# Mutating a nanobody against a pRiA4b Orf3-like protein

The target was a plasmid pRiA4b Orf3-like domain-containing protein from Streptosporangiaceae, possibly a single domain of it.

Target sequence: MDTIHQLKVSLRGVQPVVWRRVHVASTANLWELHCIIQAAMGWENIHLHVFVKDWIEYGDNAKSGYDVTLARLLPKAGARLAYRYDFGDRWDHDIEVEKIHRPAKNVAYPRCSAGGRACPPEDSGGRALSGSAACP

Starting nanobody: QVQLQESGGGLVQAGGSLRLSCAASGSSFRINSMGWYRQAPGKQREFVAISSGDGTNYAGSVKGRFTISRDNAKNTVYLQMNSLEPEDTAVYYCNVFLRFAFYWGQGTQVTVSA

Predicted complex (target, then binder):
């Protein structure tokens, strides 16, 4: 029986804090999670990325994330995962499992349910931004 | 809505080759990543290959034997499968991520006989 990971994804080093709440099938692998984060942040997936858990890196130039699921890597609420996009601009994120729940009836997943602030434009040099957009 | 059409599957002897194709239609947006997964009977679906904005990636079990490529003008991804082994027998699925949704093809059967 499939469950949903409710994740809070927060961008480090940008004030005010940029964050998104996404709901992702627990069977999703780390590549799928990367795609979801890119879409939630409004980025175009044109740079390298890495996830880090317990000093183990998954992604580009690291261990494969394609065979690693959220259910296996992040099995409980409160579990945390680091995510870096663009090794030059270093968009670092904190990902926290807020809860693991059953799919809601008639709701498509993945889903972004909440967020704060617009993300920095890609290739902006890691600068803070003024923003108004959150999840659609 | 994105629609995916796979083709190119079939029966082949071990050591042979097949070329799979997956054409995406119904989207006005450029599709950044397209890829392939496979599922053998009684097993979980597993990653095979992906072509994305930052390059290509392969499962270890197919690296050096399979080559992913794409024709962006046609929104089509290809999987050239060489030196096929019986263990490659599976249904091969095309996969696309676009606009916060994953799209899957219906699958094409590849059967490799000893």
């Amino acid at each position: 029986m499939d469950t949903i990971h409710q994740l809070k994804v927060s961008l480090r080093g940008v004030q005010p804090v940029v964050w998104r709440r996404v709901h992702v099938a627990s069977t999703a692998n780390l590549w799928e999670l990367h795609c979801i984060i890119q879409a939630a942040m409004g980025w175009e997936n044109i740079h390298l990325h890495v996830f880090v858990k317990d000093w183990i890196e998954y992604g580009d130039n690291a261990k494969s994330g394609y065979d690693v699921t959220l259910a296996r890597l992040l099995p409980k609420a409160g579990a945390r995962l680091a995510y870096r996009y663009d090794f030059g601009d270093r968009w670092d994120h904190d990902i926290e499992v807020e809860k693991i729940h059953r799919p809601a009836k008639n709701v498509a997943y993945p889903r972004c349910s909440a967020g704060g602030r617009a993300c920095p434009p890609e290739d902006s040099g890691g600068r803070a931004l003024s923003g108004s957009a959150a999840c659609p | 809505q994105v629609q995916l059409q796979e083709s190119g599957g079939g029966l082949v002897q071990a050591g042979g080759s097949l070329r799979l194709s997956c054409a995406a239609s119904g989207s006005s947006f450029r599709i950044n990543s397209m890829g392939w997964y496979r599922q053998a009977p009684g097993k979980q679906r597993e990653f095979v290959a992906i072509s994305s904005g930052d390059g290509t990636n392969y499962a270890g079990s197919v690296k050096g034997r399979f080559t992913i490529s794409r024709d962006n003008a046609k929104n089509t991804v290809y999987l050239q499968m060489n030196s096929l082994e019986p263990e490659d027998t599976a249904v091969y699925y095309c996969n696309v991520f676009l606009r916060f949704a994953f799209y899957w093809g219906q699958g094409t059967q590849v059967t490799v006989s000893a």

The target's site centered on a helical stretch from Trp31 to Ala40, bordered by loops carrying Glu44, Asn45, Asp60 and Tyr66 and by the segment from Pro110 to Cys112. The nanobody laid three CDR3 phenylalanines, Phe97, Phe100 and Phe102, against the helix, while its CDR2 faced target Trp31 and Tyr66.

Numbering runs sequentially along each chain, without an antibody scheme. Every structure and binding outcome here was computed, and none was measured in an experiment. Each candidate was built from the best design so far, called the reference, and compared with it.

## N57V

Binder Asn57, in CDR2, only grazed target Tyr66. The prediction was that adding N57V should make binding tighter, and this candidate became the reference.

Val57 rested against target Trp31 and Tyr66, and binder Tyr37 gained a hydrogen bond to target Glu32. A small nonpolar side chain probably suited the two aromatic rings better than an amide did.

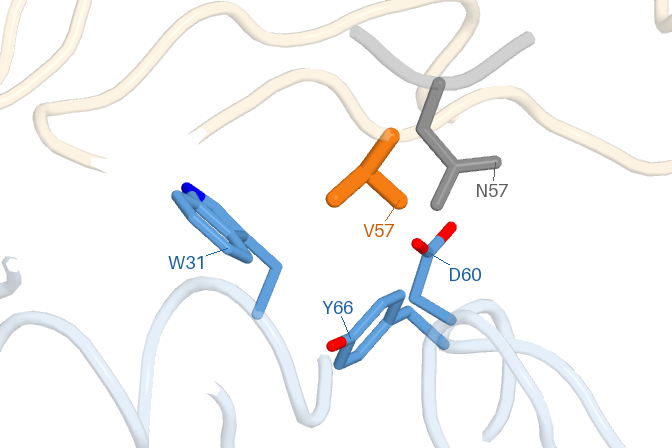
N57V is shown with the old side chain in gray, the new one in orange, and target Trp31, Asp60 and Tyr66 in blue. The close-ups each come from a single predicted structure, whose polar contacts are dashed; the text goes by what most predictions agree on, which may be fewer bonds.

## S52T/D54Y/F100L

In CDR2, Ser52 touched target Trp31, and Asp54 met target His47 and the Leu48 backbone. Binder Phe100 sat among target Ile36, Ala39, Ala40, Pro110, Arg111, Cys112 and Pro136. As modelled, S52T/D54Y/F100L strongly disfavored complex formation.

Thr52 kept its contact and Tyr54 lay along target Asn45 to Leu48, but Leu100 reached only Ile36 and Ala39. The underfilled pocket was a plausible cause, though the three mutations came together.

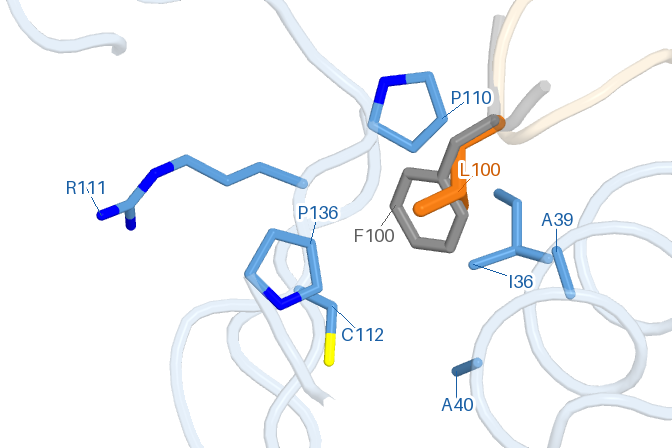
F100L is shown among target Ile36, Ala39, Ala40 and Pro110 to Cys112.

## F102Y

Binder Phe102 lay against target Glu32, Cys35, Ile36 and Pro110. Introducing F102Y sharply decreased predicted affinity.

The candidate could not be placed reliably on the target. Tyrosine adds only a hydroxyl, so this spot may have lacked the room or a hydrogen-bonding partner for it.

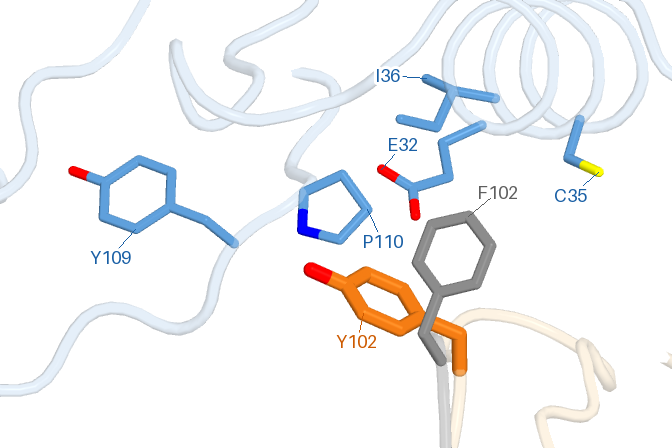
F102Y is laid onto the reference pose, near target Glu32, Cys35, Ile36 and Pro110.

## G53N

Gly53 in CDR2 made slight contact with target Asn45. This mutation, G53N, left predicted binding about as it was, and it was not carried forward.

Asn53 formed a hydrogen bond to the backbone of target Glu44. Such a bond may do little more than replace one to water.

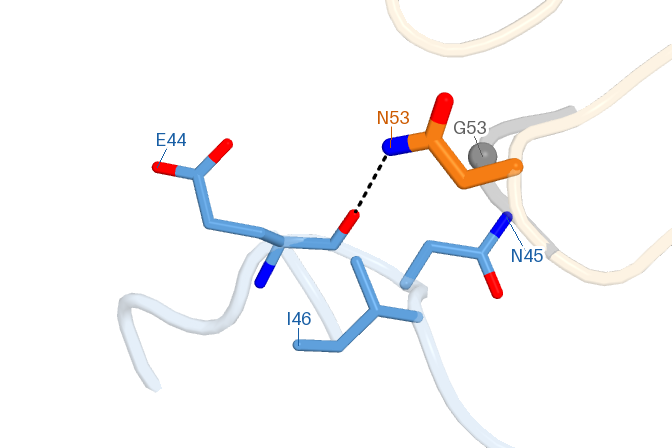
G53N is shown beside target Glu44, Asn45 and Ile46.

## I50V/G53E/D54S

Within CDR2, Ile50 leaned on target Trp31, Gly53 brushed Asn45, and Asp54 contacted His47 and Leu48. Under I50V/G53E/D54S, computed binding was better, and all three mutations entered the reference.

Val50 still met target Trp31, Glu53 hardly engaged, and Ser54 hydrogen-bonded to target Asn45 while lying along Asn45 to His47. In CDR1, Arg30 gained a salt bridge to target Glu44, and Asn32 a hydrogen bond to the Asn45 backbone. A closer fit to this polar loop may have helped, but no single mutation could be credited.

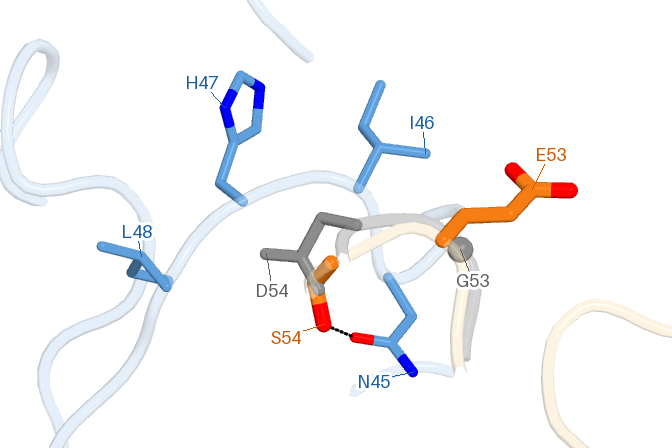
D54S and G53E are shown along target Asn45 to Leu48.

## S33W/V57R/F102M

Ser33 in CDR1 skimmed target Trp31. Binder Val57 touched target Asp60 and Tyr66, and binder Phe102 touched Glu32, Ile36 and Pro110. Adding S33W/V57R/F102M was expected to make binding much weaker.

No dependable pose emerged, so contacts could not explain the result. Added bulk, a new charge and the loss of a CDR3 ring were all possible causes.

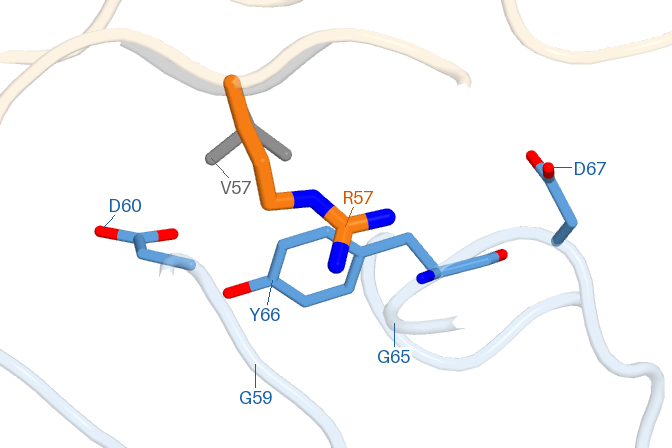
V57R is laid onto the reference pose, near target Asp60, Tyr66 and Asp67.

## V50I/S52H/V57N

Binder Val50 and Ser52 both contacted target Trp31, while Val57 met target Asp60 and Tyr66. In the prediction, V50I/S52H/V57N heavily disfavored the complex.

Ile50 and His52 still touched Trp31, and Ile50 and Asn57 touched Tyr66. However, binder Arg30 and Asn32 lost their polar links to target Glu44 and Asn45. Larger side chains around Trp31 may have nudged CDR1 away from that loop.

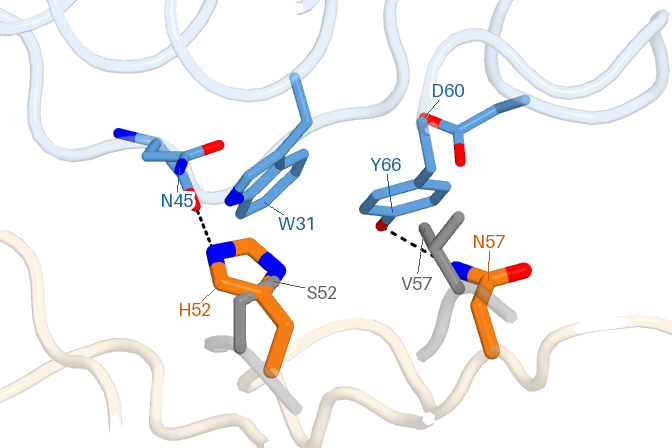
V57N and S52H are shown with target Trp31, Asn45, Asp60 and Tyr66.

## N32K/S52W/E53N

Binder Asn32 hydrogen-bonded to target Glu44 and Asn45, Ser52 touched only target Trp31, and Glu53 grazed target Asn45 and Ile46. Introducing N32K/S52W/E53N increased predicted affinity, giving a new reference.

Trp52 spanned target Trp31, Cys35, Gln38, Glu44 and Asn45, and its backbone hydrogen-bonded to Asn45. Lys32 formed a salt bridge with target Glu44, and Asn53 bonded to that residue's backbone. Binder Ser33 gained a hydrogen bond to target Trp31, although Ser54 lost most of its contacts. The broad indole and a more positive charge near Glu44 may both have contributed.

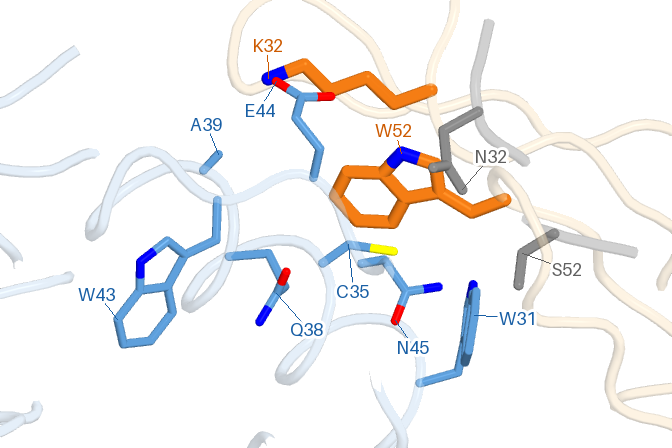
S52W and N32K are shown with target Trp31, Cys35, Gln38, Glu44 and Asn45.

## F100L

Binder Phe100 still occupied the pocket between the target's helix and Pro110 to Cys112. The lone CDR3 mutation F100L greatly weakened modelled binding.

The candidate had no reliable pose. With leucine isolated as the cause, the likely reading was that a hydrophobic side chain alone was insufficient and the pocket needed the ring's reach and flat shape.

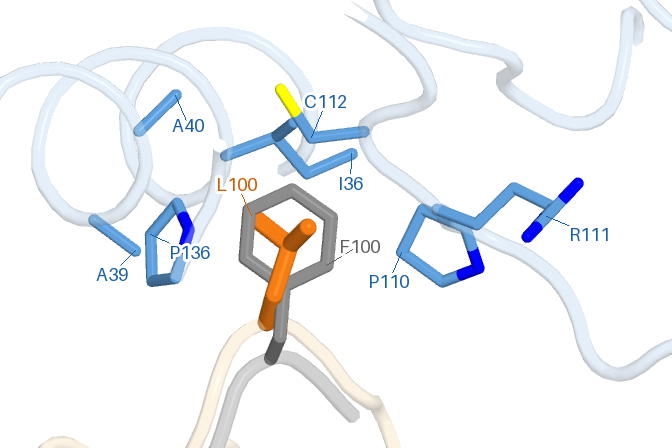
F100L is shown with target Ile36, Ala39, Ala40, Pro110 and Pro136.

## V50I

Binder Val50 rested on target Trp31. Under V50I, predicted binding was far worse.

Ile50 kept that contact, but binder Ser33 stopped packing against Trp31, and Trp52 lost its backbone hydrogen bond to target Asn45. One extra methylene group apparently crowded its neighbors.

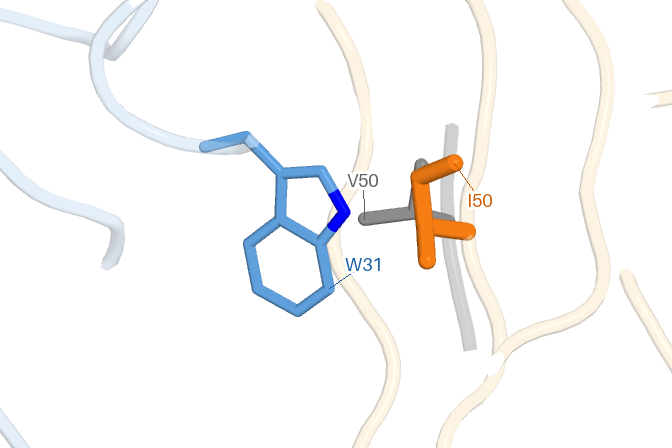
V50I is shown next to target Trp31.

## S33N/S54L/F100I

Binder Ser33 hydrogen-bonded to target Trp31, Ser54 lightly touched target Asn45 and Ile46, and Phe100 filled its pocket. Adding S33N/S54L/F100I was predicted to make binding far weaker.

Asn33 made only glancing contacts, Leu54 reached target His47 and Leu48, and Ile100 missed target Ala40, Pro110 and Pro136. Binder Trp52 also slipped off target Cys35 and Gln38. Losing the ring at position 100 probably hurt again, though the other mutations may have too.

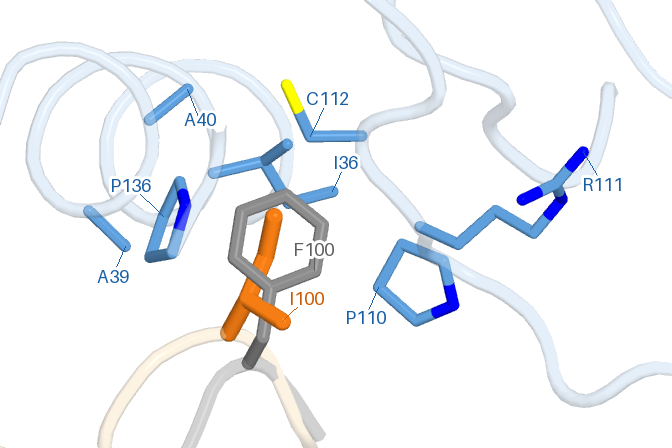
F100I is shown among target Ile36, Ala39, Ala40 and Pro110 to Cys112.

## V50I/W52Y/V57S

Binder Val50 and Val57 flanked target Trp31, with Val57 also on Tyr66, while Trp52 bridged the target's helix and Glu44 loop. V50I/W52Y/V57S was computed to disfavor complex formation by a wide margin.

Ile50 and Tyr52 touched only target Trp31, Ser57 touched only Tyr66, and binder Ser33 lost its hydrogen bond. V50I had been costly alone, so the price of the other two remained uncertain.

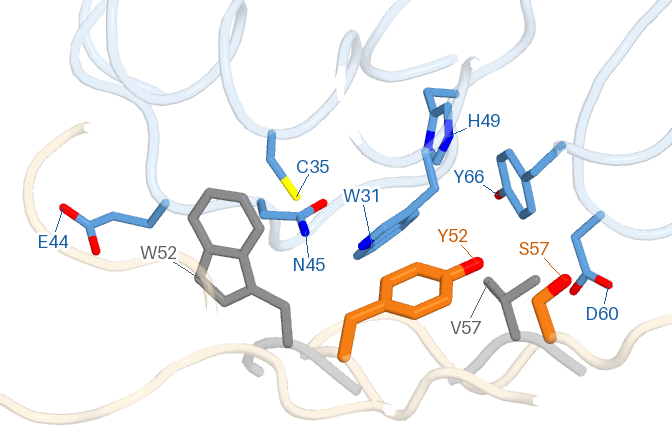
W52Y and V57S are shown with target Trp31, Cys35, Asn45 and Tyr66.

## W52K/N53D/F102L

Next to the binder's bridging Trp52, Asn53 bonded to the target Glu44 backbone. In CDR3, Phe102 covered target Glu32, Cys35, Ile36 and Pro110. Introducing W52K/N53D/F102L steeply decreased predicted affinity.

The nanobody adopted a different pose, with Lys52 salt-bridged to target Asp60, Asp53 on target Ile46 and Leu102 on target Trp31. Removing two aromatic anchors probably released the original arrangement, and the new salt bridge did not compensate.

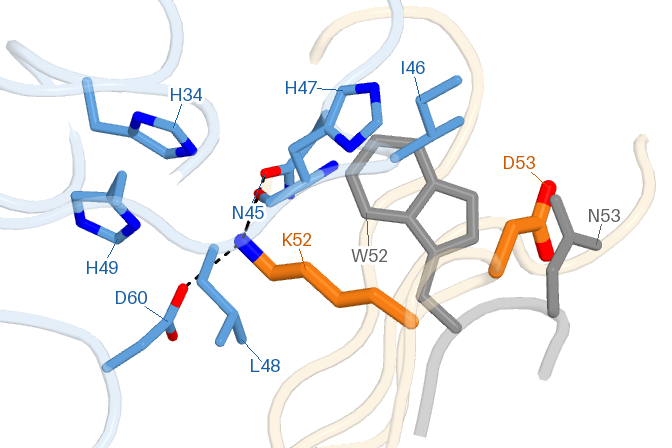
W52K and N53D are shown near target Asn45 to His49 and Asp60, with the reference binder laid onto the candidate's pose.

## R30N/W52Y/V57N

Arg30 in CDR1 no longer had a steady partner. Binder Trp52 spanned helix and loop, and Val57 touched target Trp31 and Tyr66. The combination R30N/W52Y/V57N weakened predicted binding.

Asn30 stayed unengaged, and Asn57 kept only Tyr66. Tyr52 touched target Trp31 and hydrogen-bonded to Asp60, but gave up tryptophan's other contacts. Reduced CDR2 packing was a likely explanation.

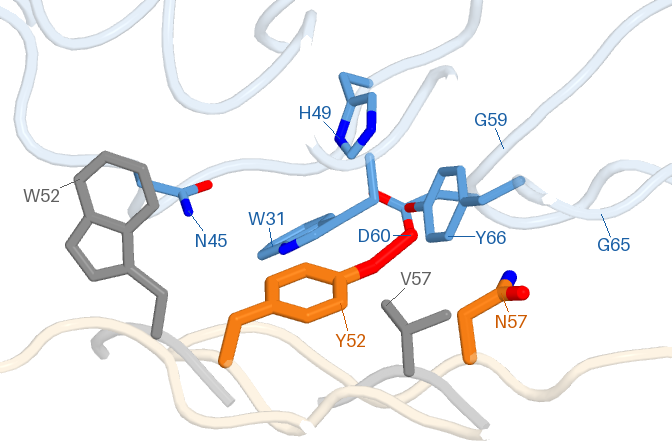
W52Y and V57N are shown with target Trp31, Asn45, Asp60 and Tyr66.

## W52D/F97E/F100H

Binder Phe97 lay on target Cys35 and Ala39, along the same helix that Trp52 and Phe100 contacted. Under W52D/F97E/F100H, modelled binding was much worse.

There was no trustworthy pose to inspect. Replacing three hydrophobic rings with two acids and a polar histidine probably matched this largely nonpolar surface poorly.

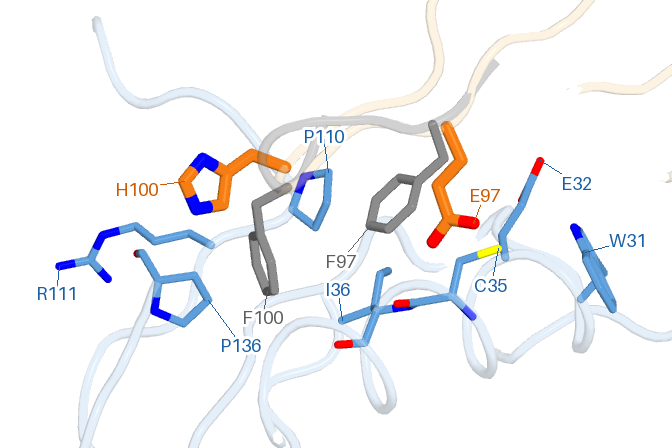
F100H and F97E are laid onto the reference pose, near target Trp31, Cys35, Ile36 and Pro110.

## V50S

Binder Val50 had target Trp31 as its only partner. Adding V50S was expected to make binding tighter, and the candidate became the reference.

Ser50 stayed against Trp31 and also hydrogen-bonded to it, while binder Trp52 lost its contact with that ring. Serine over valine over isoleucine suggested a tight space, where a small side chain with a hydroxyl fitted best.

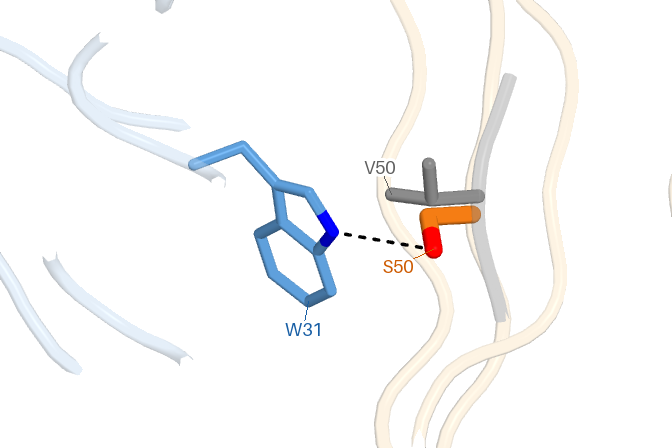
V50S is shown next to target Trp31.

## S33D/F100W/F102W

Binder Ser33 hydrogen-bonded to target Trp31, while Phe100 and Phe102 both contacted the target's helix and Pro110. As predicted, S33D/F100W/F102W strongly disfavored complex formation.

Trp100 retained the pocket contacts, but Trp102 lost target Ile36 and Pro110. Asp33 touched Trp31 and hydrogen-bonded to target Asn45 instead. Oversized rings or a partly buried charge could have been responsible, and the contacts did not settle which.

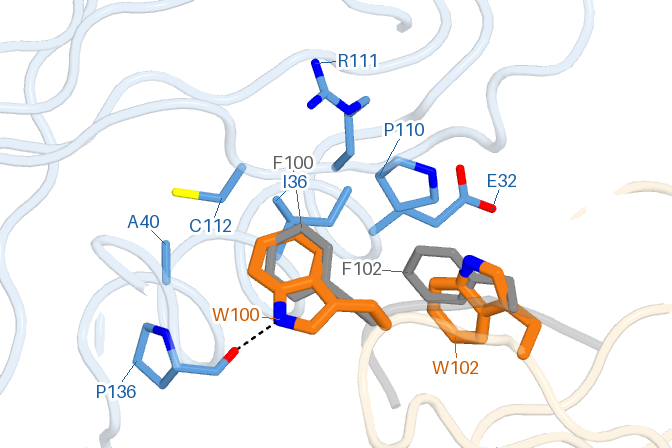
F100W and F102W are shown with target Glu32, Ile36, Ala40 and Pro110 to Cys112.

## The final design

The best design was the V50S candidate, which carried N32K/I50S/S52W/G53N/D54S/N57V relative to the start. Its predicted binding was far better than the starting nanobody's, and its interface was modelled with confidence.

Final sequence: QVQLQESGGGLVQAGGSLRLSCAASGSSFRIKSMGWYRQAPGKQREFVASSWNSGTVYAGSVKGRFTISRDNAKNTVYLQMNSLEPEDTAVYYCNVFLRFAFYWGQGTQVTVSA

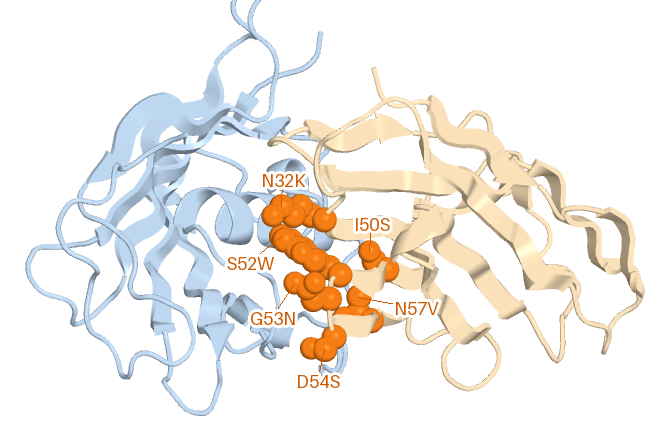
The whole final complex is shown with the target in pale blue, the binder in pale orange, and side chains that differ from the start as orange spheres.

## What this target wants from a binder

The predictions favored phenylalanines at binder positions 100 and 102, against the nonpolar patch around target Ile36 and Pro110. Phe97 and the bridging Trp52 extended this aromatic core, though neither was mutated alone. Around target Trp31, they favored small hydrogen-bonding serines at 50 and, less certainly, 33, along with a compact nonpolar Val57.

Polar contacts lined the edge. Binder Lys32 and Asn53 met target Glu44, framework Tyr37 met target Asn29 and Glu32, and framework Lys63 met target Asp60.

The clearest things to avoid were leucine at 100, tyrosine at 102 and isoleucine at 50 alongside Trp52. Every candidate that replaced Trp52 or a CDR3 phenylalanine was predicted to bind worse, even when it gained a hydrogen bond or salt bridge.